# Side-chain changes in a minibinder against a DUF4062 domain

A phenylalanine on a helix of the target, flanked by charged and polar neighbours, was the most distinctive residue of the site. The target was a DUF4062 domain-containing protein from Pseudomonadota, possibly a single domain of it, and the binder was a 66-residue helical miniprotein. All structures and binding outcomes described here were computed, and none was measured.

Target sequence: MDKRYQVFVSSTYADLKEERQHVIQALMEMDCIPAGMELFPAADEEQWEFIKKVIDDCDYYLLVIGGRYGSTTDDGISYTEKEFDYAVEQDLKVVALIHGAPDDIPFGKSEKDPELREKLLAFKDKVMTGRLVKFWKAASRVFNILCQPSFHKSMWPSSRPSKWMVS

Starting design: QLSLNERFFELAKLQIERLYRISKDSGISKDIAKKFLLNYIKSFKNFLSEDSVKELEKRMDEFFKQ

Modelled complex:
């Protein structure tokens, strides 16, 4: 049996509960180990240090972006973005799933604060700069995206093995 | 050949042990570490039998009794 890849899953929680369940199922069906699903926003440095060590132990960082930026630290950065920045700094292979039709997102799953909406847009731009991303629209379809050949390890990456992971 | 639930249980066991080892290395308090591991088990509850969840919780408790 080949190596089981460990995948850190990063997303907002309350608005993406169904999507997170589909991600967990897809990863486990691919014989991958989901991590980060147990973590809630880091409340202090002790919790953040633990989260960093969990990220350090992972092979892949999987980001799912919906309609919300999420809770922020004192410096105004969301916990999701903080995890992303750290994962990139640690040179983890990044897989990003971004909602493909943000205008279709229910208002209750969107950011109501204009400042947080602008931060979400800036964060999306950062994620999409220098890497390929995949787009999703429905929770039931998140599984299909993860099973696509460009992510599924049973398919050899194309002659450009980093085209969807990390450039 | 393992069923999907059996595969999920085996993966959850591996991760609980791994998270415990990381918690020891990080210096995080035992109370916070147990909370994280309980949240991990909770995230798998939809994919596991009630008995499997209880077994994972028992294994977690045994780790923190050392």
């Amino acid at each position: 049996m080949d190596k089981r890849y460990q995948v850190f899953v990063s997303s907002t929680y309350a608005d993406l509960k169904e999507e997170r369940q589909h991600v967990i199922q897809a990863l486990m069906e691919m014989d991958c180990i989901p991590a980060g699903m147990e973590l809630f926003p880091a409340a202090d440095e002790e919790q953040w240090e633990f989260i960093k060590k969990v990220i350090d132990d992972c092979d892949y960082y999987l980001l799912v972006i919906g309609g919300r930026y999420g809770s922020t630290t004192d410096d105004g950065i969301s916990y999701t973005e903080k995890e992303f920045d750290y994962a990139v700094e640690q040179d983890l292979k990044v897989v990003a799933l971004i909602h493909g039709a943000p205008d279709d997102i229910p208002f209750g799953k969107s950011e109501k604060d204009p400042e947080l909406r602008e931060k979400l847009l800036a964060f999306k731009d950062k994620v999409m700069t220098g890497r390929l991303v995949k787009f999703w629209k429905a929770a039931s379809r998140v599984f299909n995206i993860l099973c696509q050949p460009s992510f599924h390890k049973s398919m050899w990456p194309s002659s450009r093995p980093s085209k969807w992971m990390v450039s | 050949q393992l069923s999907l639930n059996e595969r999920f249980f085996e993966l959850a066991k591996l991760q609980i042990e791994r998270l415990y080892r990381i918690s020891k290395d990080s210096g995080i308090s035992k109370d916070i570490a147990k909370k994280f591991l309980l949240n991990y088990i909770k995230s798998f509850k939809n994919f596991l039998s009630e008995d499997s969840v209880k077994e994972l919780e028992k294994r977690m408790d045994e780790f923190f009794k050392q």

In the starting model, the binder's first helix ran from the target's Met28 and Glu29, past Ile33, to Asp57 and that phenylalanine, Phe50. Its second helix and the following loop lay against the target's Phe40, Pro34 and Ile24. Each step altered the best design so far and was compared with it.

## The centre of the interface and its flanks

The first step put tryptophan in place of the binder's Tyr40, giving a comparable predicted binder that was not kept. Both side chains hydrogen-bonded to the backbone of the target's Pro34, although only tyrosine also rested against Glu38. The indole NH apparently substituted for the hydroxyl as a donor.

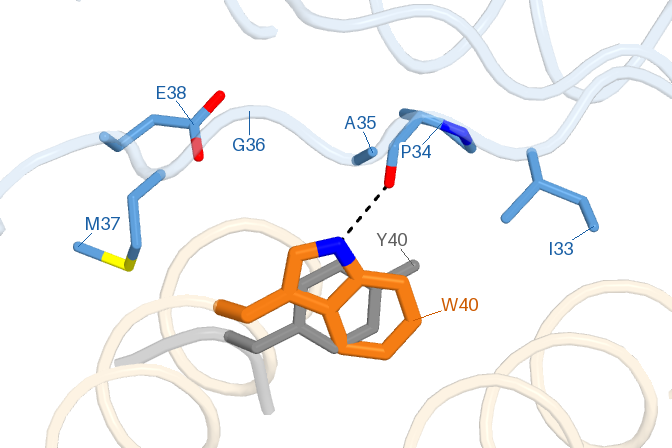
Tryptophan in place of Tyr40 near the target's Pro34 and Glu38, with the old side chain gray, the new one orange and target residues blue. The close-ups each come from a single predicted structure, whose polar contacts are dashed; some don't hold up in repeat predictions, and the text doesn't count them.

Valine in place of Leu19, with glutamine in place of Phe36, made a far poorer predicted binder. Leucine had touched the target's Glu38 and Val54, while phenylalanine had spanned Glu38, Leu39, Phe40, Gln47 and Phe50. Each replacement reached only Phe50. Loss of the broad ring was a plausible cause, but neither change was tried alone.

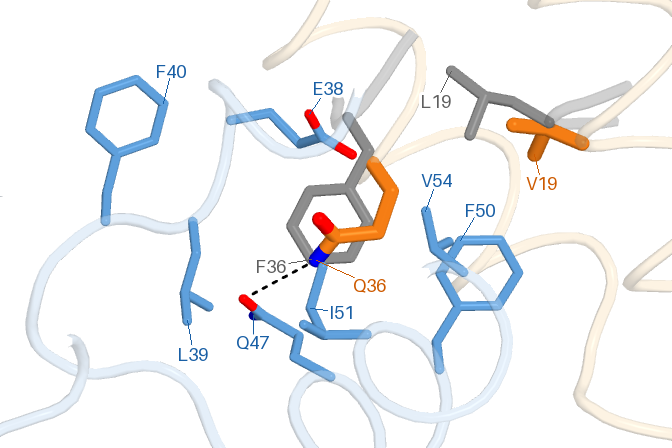
Glutamine in place of Phe36 and valine in place of Leu19, near the target's Phe40, Phe50 and Val54.

With phenylalanine in place of Leu4 and leucine in place of Phe47, the design was a poorer predicted binder. Binder position 4 moved from the target's Glu29 to Gln25 and Met28, and position 47 retained Gln21 and Ile24 but lost Gln25. The binder's Lys35 and Phe36 also left the target's Phe40, so the cost may have arisen away from the changes themselves.

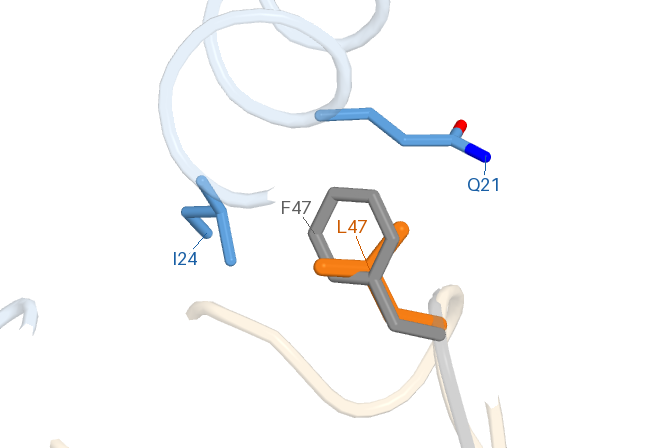
Leucine in place of Phe47 near the target's Gln21 and Ile24, with the old binder laid onto the new pose.

Aspartate in place of Ser23 alone produced a far poorer predicted binder, for which no reliable bound arrangement emerged. Serine had sat against the target's Phe50. A carboxylate there would probably have given up water without finding a compensating charge.

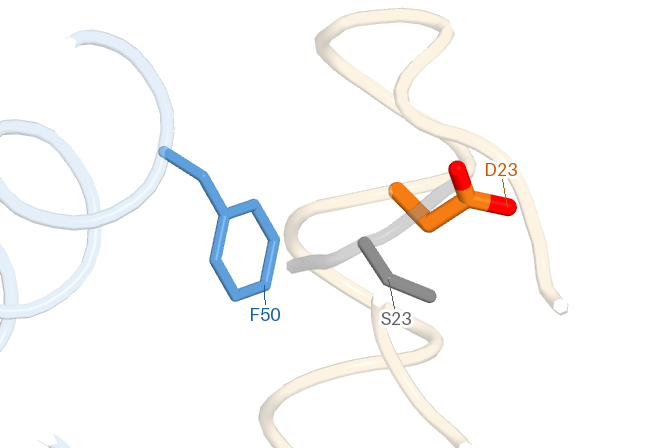
Aspartate in place of Ser23 beside the target's Phe50.

The next step, alanine in place of Leu19 with histidine in place of Phe36, yielded an equivalent predicted binder and was set aside. Alanine only grazed the target's Phe50. Histidine lost Leu39, Phe40 and Gln47, but lay against Phe50 and Val54 and hydrogen-bonded to Glu38. Set beside the valine and glutamine pair, this suggested that a ring at position 36 mattered more than bulk at position 19.

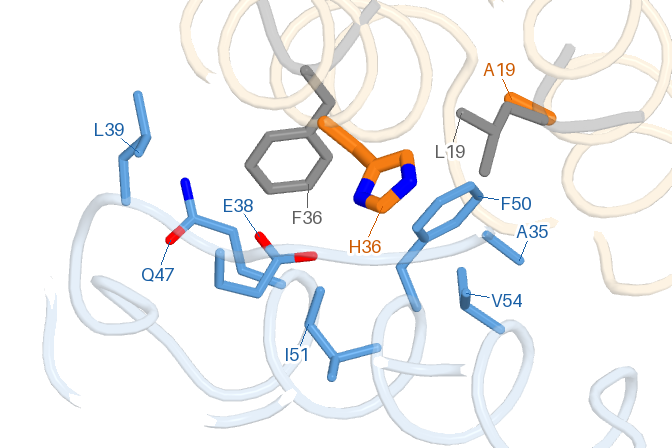
Histidine in place of Phe36 and alanine in place of Leu19, near the target's Glu38, Phe50 and Val54.

## The edge at the target's Glu29

A design with glutamate in place of Leu4 and methionine in place of Phe8 was a poorer predicted binder. The glutamate hydrogen-bonded to the target's Gln25 but brought a like charge close to Glu29. Methionine kept the ring's contact with Met28 and exchanged Glu29 for Gln25. Repulsion, loss of the ring or both could have contributed.

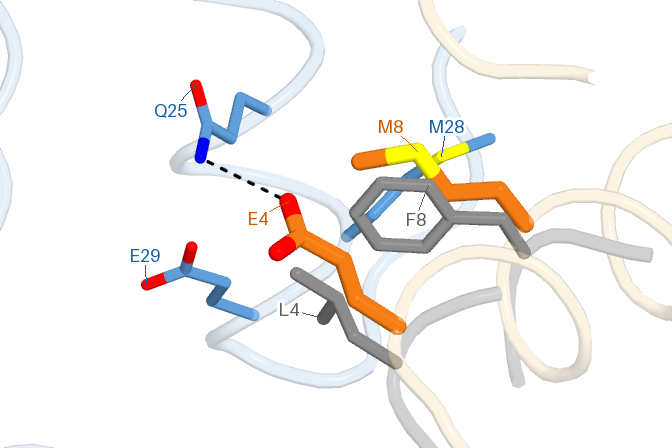
Methionine in place of Phe8 and glutamate in place of Leu4, near the target's Gln25, Met28 and Glu29.

Arginine in place of Leu4 gave a better predicted binder and was carried forward. Leucine had merely leaned on the target's Glu29, whereas arginine formed a salt bridge with it. The binder's Arg7, previously bonded to that residue's backbone, now paired with its charge too, and Leu14 reached the target's Ile33. Complementary charge was the likely benefit of this single change.

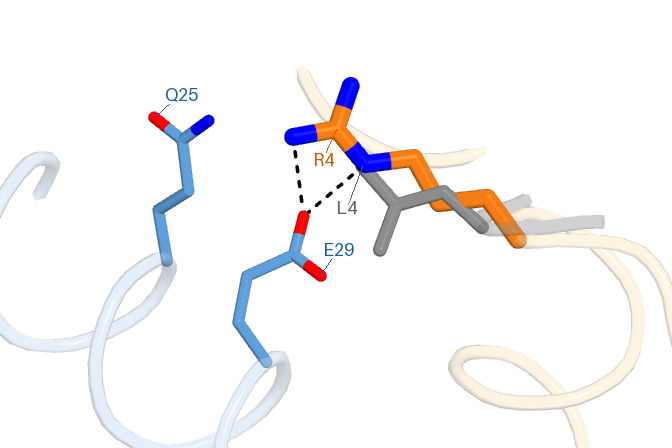
Arginine in place of Leu4 near the target's Gln25 and Glu29.

## Along both binder helices

One step combined isoleucine in place of Leu14, lysine in place of Arg18 and leucine in place of Ile28. The result was a better predicted binder, and all three changes were retained. Isoleucine kept the contact with the target's Ile33 and added the target's Arg4. Lysine preserved the salt bridge to Asp57 but released Gln6, which hydrogen-bonded to the binder's Gln15 instead. Leucine stayed on the target's Phe50 and shifted from Gln47 to Glu46. These conservative exchanges may have refined the fit, though none could be credited individually.

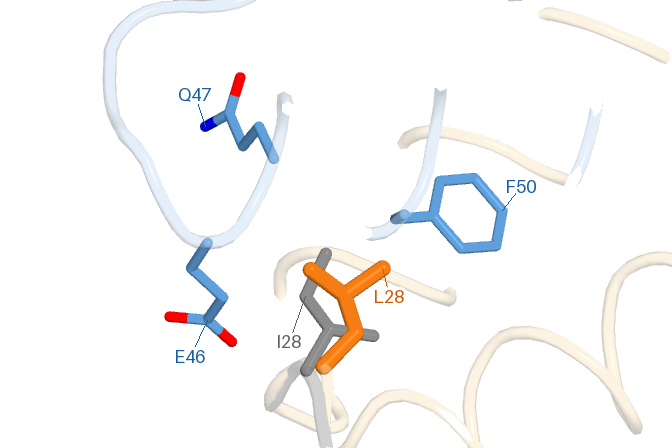
Leucine in place of Ile28 near the target's Glu46, Gln47 and Phe50.

Tyrosine in place of Phe36 and isoleucine in place of Phe47 left the design neither a better nor a poorer predicted binder, and were not adopted. Tyrosine held the target's Phe40, Gln47 and Phe50, trading Met37 for Leu39 and Ile51. Isoleucine kept Ile24 and Gln25 but lost Gln21 and Met28. Position 36 again seemed to accept a different ring.

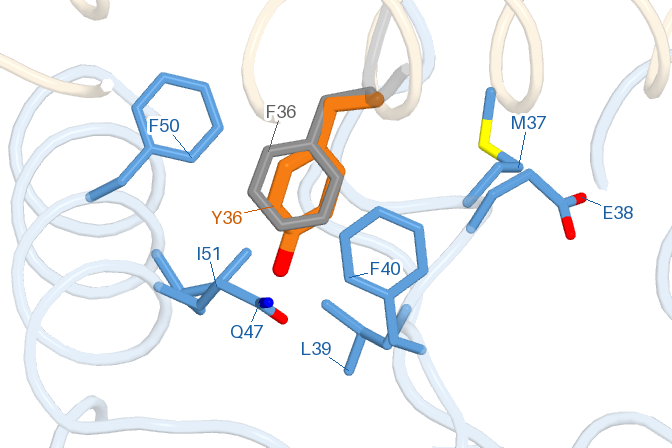
Tyrosine in place of Phe36 among the target's Leu39, Phe40, Gln47, Phe50 and Ile51.

A poorer predicted binder resulted from histidine in place of Arg4 together with isoleucine in place of Lys35. The salt bridge to the target's Glu29 became a hydrogen bond, as might be expected of a shorter, mostly neutral side chain. Lysine had lain against the target's Phe40, while isoleucine found no lasting partner. Either loss could have mattered.

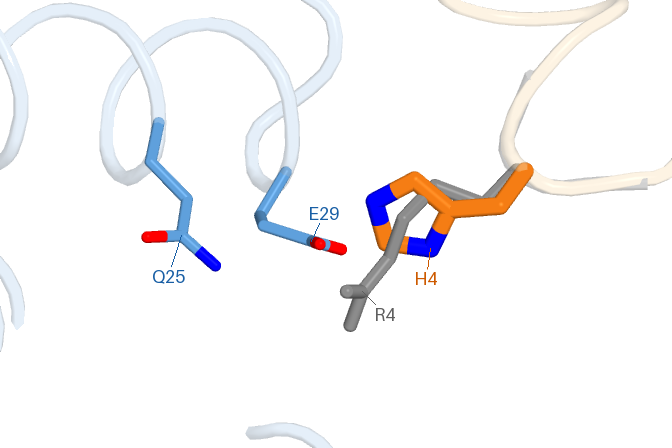
Histidine in place of Arg4 near the target's Gln25 and Glu29.

The design carrying phenylalanine in place of Arg7, tyrosine in place of Leu28 and glutamate in place of Asn46 was a far poorer predicted binder. Its pose shifted. Phenylalanine lay on the target's Gln25 and Met28, tyrosine left Glu46 and bonded to the backbone of Phe50, and glutamate swapped a hydrogen bond to Gln21 for a salt bridge to Lys17. Neither binder position 4 nor 7 still paired with the target's Glu29, and the binder's Phe8 lost Met28 and Glu29. The new contacts apparently did not compensate.

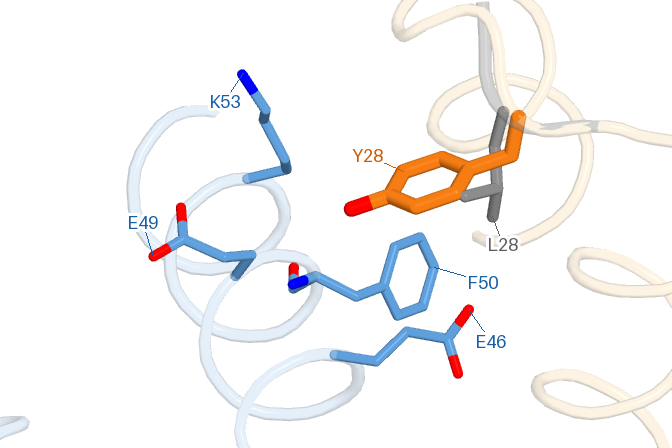
Tyrosine in place of Leu28 near the target's Glu46, Phe50 and Lys53, with the old binder laid onto the new pose.

Tryptophan in place of Leu19 made a poorer predicted binder. Leucine had touched only the target's Val54 in the best design so far, and tryptophan added Ala35, Gly36, Met37 and Phe50. The wider contact did not explain the outcome, although the large ring may have crowded the interface.

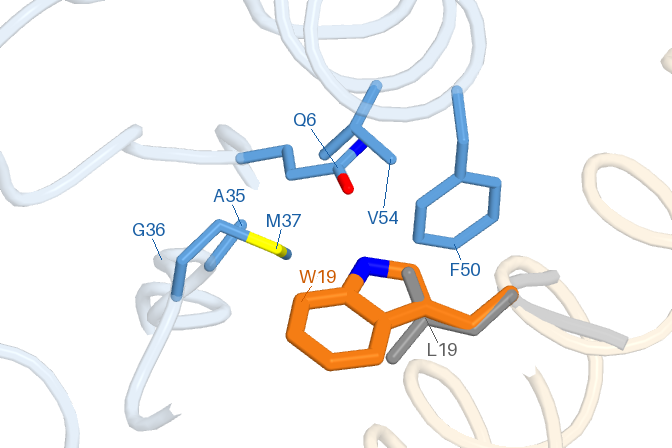
Tryptophan in place of Leu19 among the target's Ala35, Gly36, Met37, Phe50 and Val54.

## The target's Met28, Ile33 and Glu46

Arginine in place of Phe8, asparagine in place of Gln15 and tyrosine in place of Gly27 together gave a far poorer predicted binder. Previously, phenylalanine had covered the target's Met28 and Glu29, glutamine had engaged Gln6 and Ile33, and glycine had brushed Glu46. The variant's placement was too uncertain to assign new contacts. A charge against Met28 or the loss of a flexible loop glycine might have been responsible.

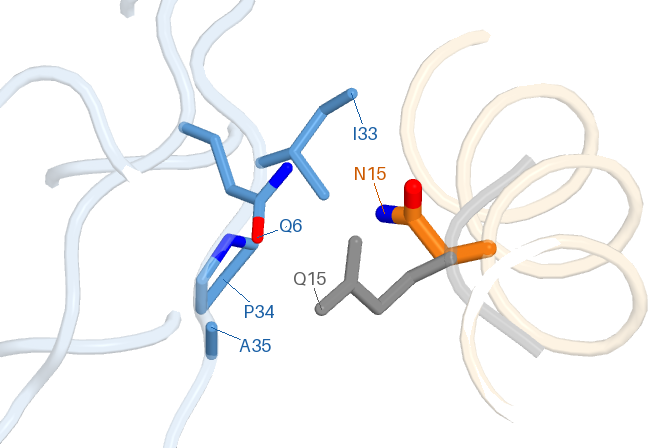
Asparagine in place of Gln15 near the target's Gln6 and Ile33, with the variant laid onto the earlier design's pose.

With phenylalanine in place of Leu11, glutamine in place of Lys18 and valine in place of Ile22, the design was a far poorer predicted binder. Phenylalanine retained leucine's partners, the target's Arg4, Met28 and Asp31. Glutamine replaced the salt bridge to Asp57 with a hydrogen bond to Gln6, and the shorter valine kept Phe50 and Lys53 but lost Val54 and Asp57. The weakened hold around Asp57 was a plausible explanation, though it was not isolated.

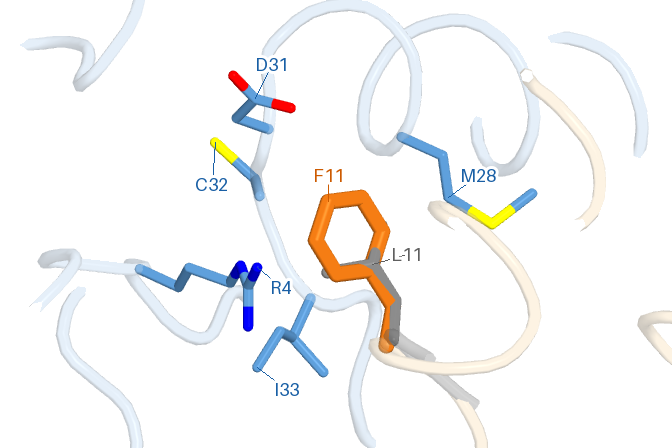
Phenylalanine in place of Leu11 near the target's Arg4, Met28 and Asp31.

Glycine in place of Gln15, with leucine in place of Ile32, produced a better predicted binder, and both were carried forward. Glycine gave up the hydrogen bond to the target's Gln6 and scarcely reached Ile33, while the binder's Lys18 settled against Gln6. Isoleucine had touched the target's Gln47, whereas leucine lay against Phe40, Ala43 and Glu46. This more hydrophobic seat may have helped, but the two effects were not separated.

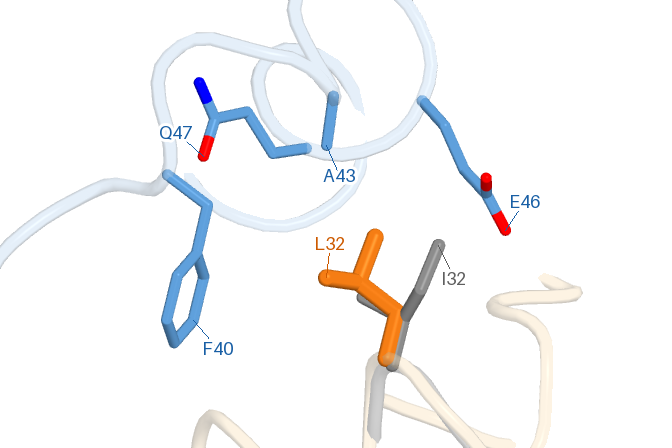
Leucine in place of Ile32 near the target's Phe40, Ala43, Glu46 and Gln47.

Glutamate in place of Arg4, tyrosine in place of Phe8 and alanine in place of Arg21 gave a similar predicted binder, which was not kept. Glutamate turned the salt bridge with the target's Glu29 into a like-charge approach, and alanine lost arginine's salt bridge to Asp57. Tyrosine preserved the packing on Gln25, Met28 and Glu29 and added a hydrogen bond to Glu29, while the binder's Asn39 gained Met37 and the backbone of Glu38. These gains may have offset the losses. In this setting, a positive charge at position 4 was not essential.

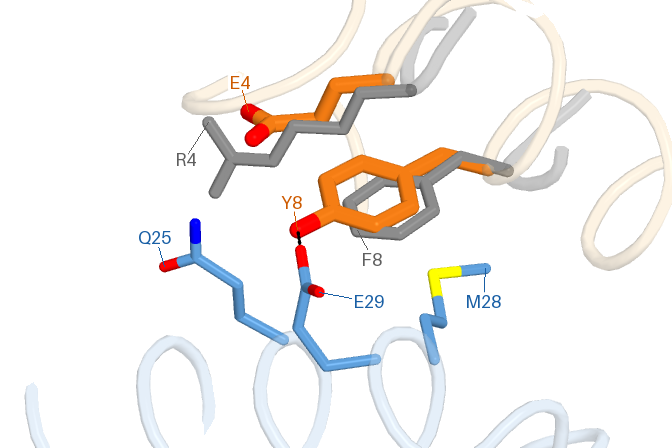
Tyrosine in place of Phe8 and glutamate in place of Arg4, near the target's Gln25, Met28 and Glu29.

Leucine in place of Phe8, paired with proline in place of Ser23, was a poorer predicted binder. Leucine kept the target's Met28 and Glu29 but lost Gln25. Proline touched Phe50 as serine had, but the binder's Ser26 no longer did. The smaller surface at position 8, or proline's distortion of the helix, may have been the cause.

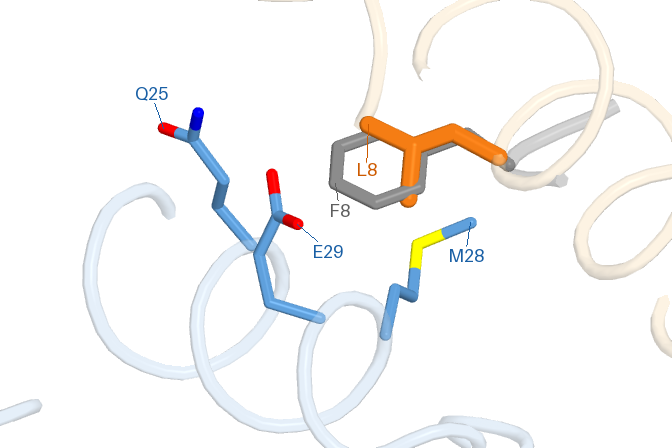
Leucine in place of Phe8 near the target's Gln25, Met28 and Glu29.

## The assembled interface

The best design overall carried arginine in place of Leu4, isoleucine in place of Leu14, glycine in place of Gln15, lysine in place of Arg18, and leucine in place of both Ile28 and Ile32. It was a far better predicted binder than the starting design, and its interface was modelled with confidence.

Final design: QLSRNERFFELAKIGIEKLYRISKDSGLSKDLAKKFLLNYIKSFKNFLSEDSVKELEKRMDEFFKQ

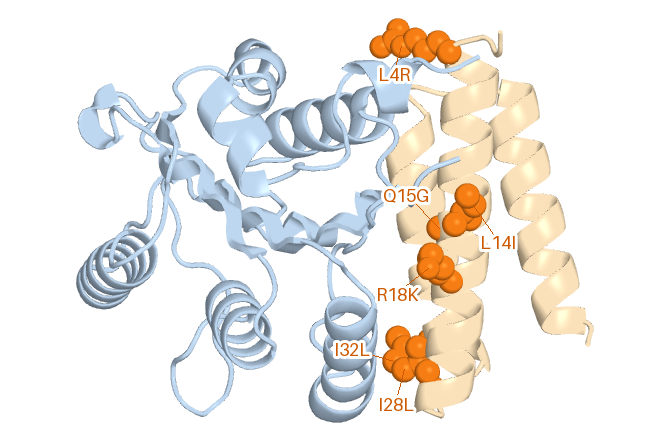
The whole final complex, with the target pale blue, the binder pale orange and side chains that differ from the start as orange spheres.

## What the predictions favored

The predictions favored uncharged packing around the target's Phe50, supplied by the binder's Ile22, a small Ser23, Leu28 and an aromatic ring at position 36, with Leu32 reaching the target's Phe40 and Ala43. Around the target's Met28 and Ile24, they favored an aromatic residue at binder position 8, supported by the hydrophobic Leu11, Phe44 and Phe47. A hydrogen-bond donor at position 40 suited the backbone of the target's Pro34.

At the acidic edges, they favored arginines at binder positions 4 and 7 facing the target's Glu29, and lysine at position 18 facing Asp57, although the charges at positions 4 and 21 could be traded for other contacts.

The clearest things to avoid, each tested alone, were aspartate at binder position 23 and tryptophan at position 19. Designs that lost the ring at position 8 or 36, or disturbed positions 18 and 22 together in contact with Asp57, were mostly or always poorer predicted binders, but each carried other changes too. The pairing of Lys18 with Ile22 was therefore best read as a favored arrangement rather than a proven requirement.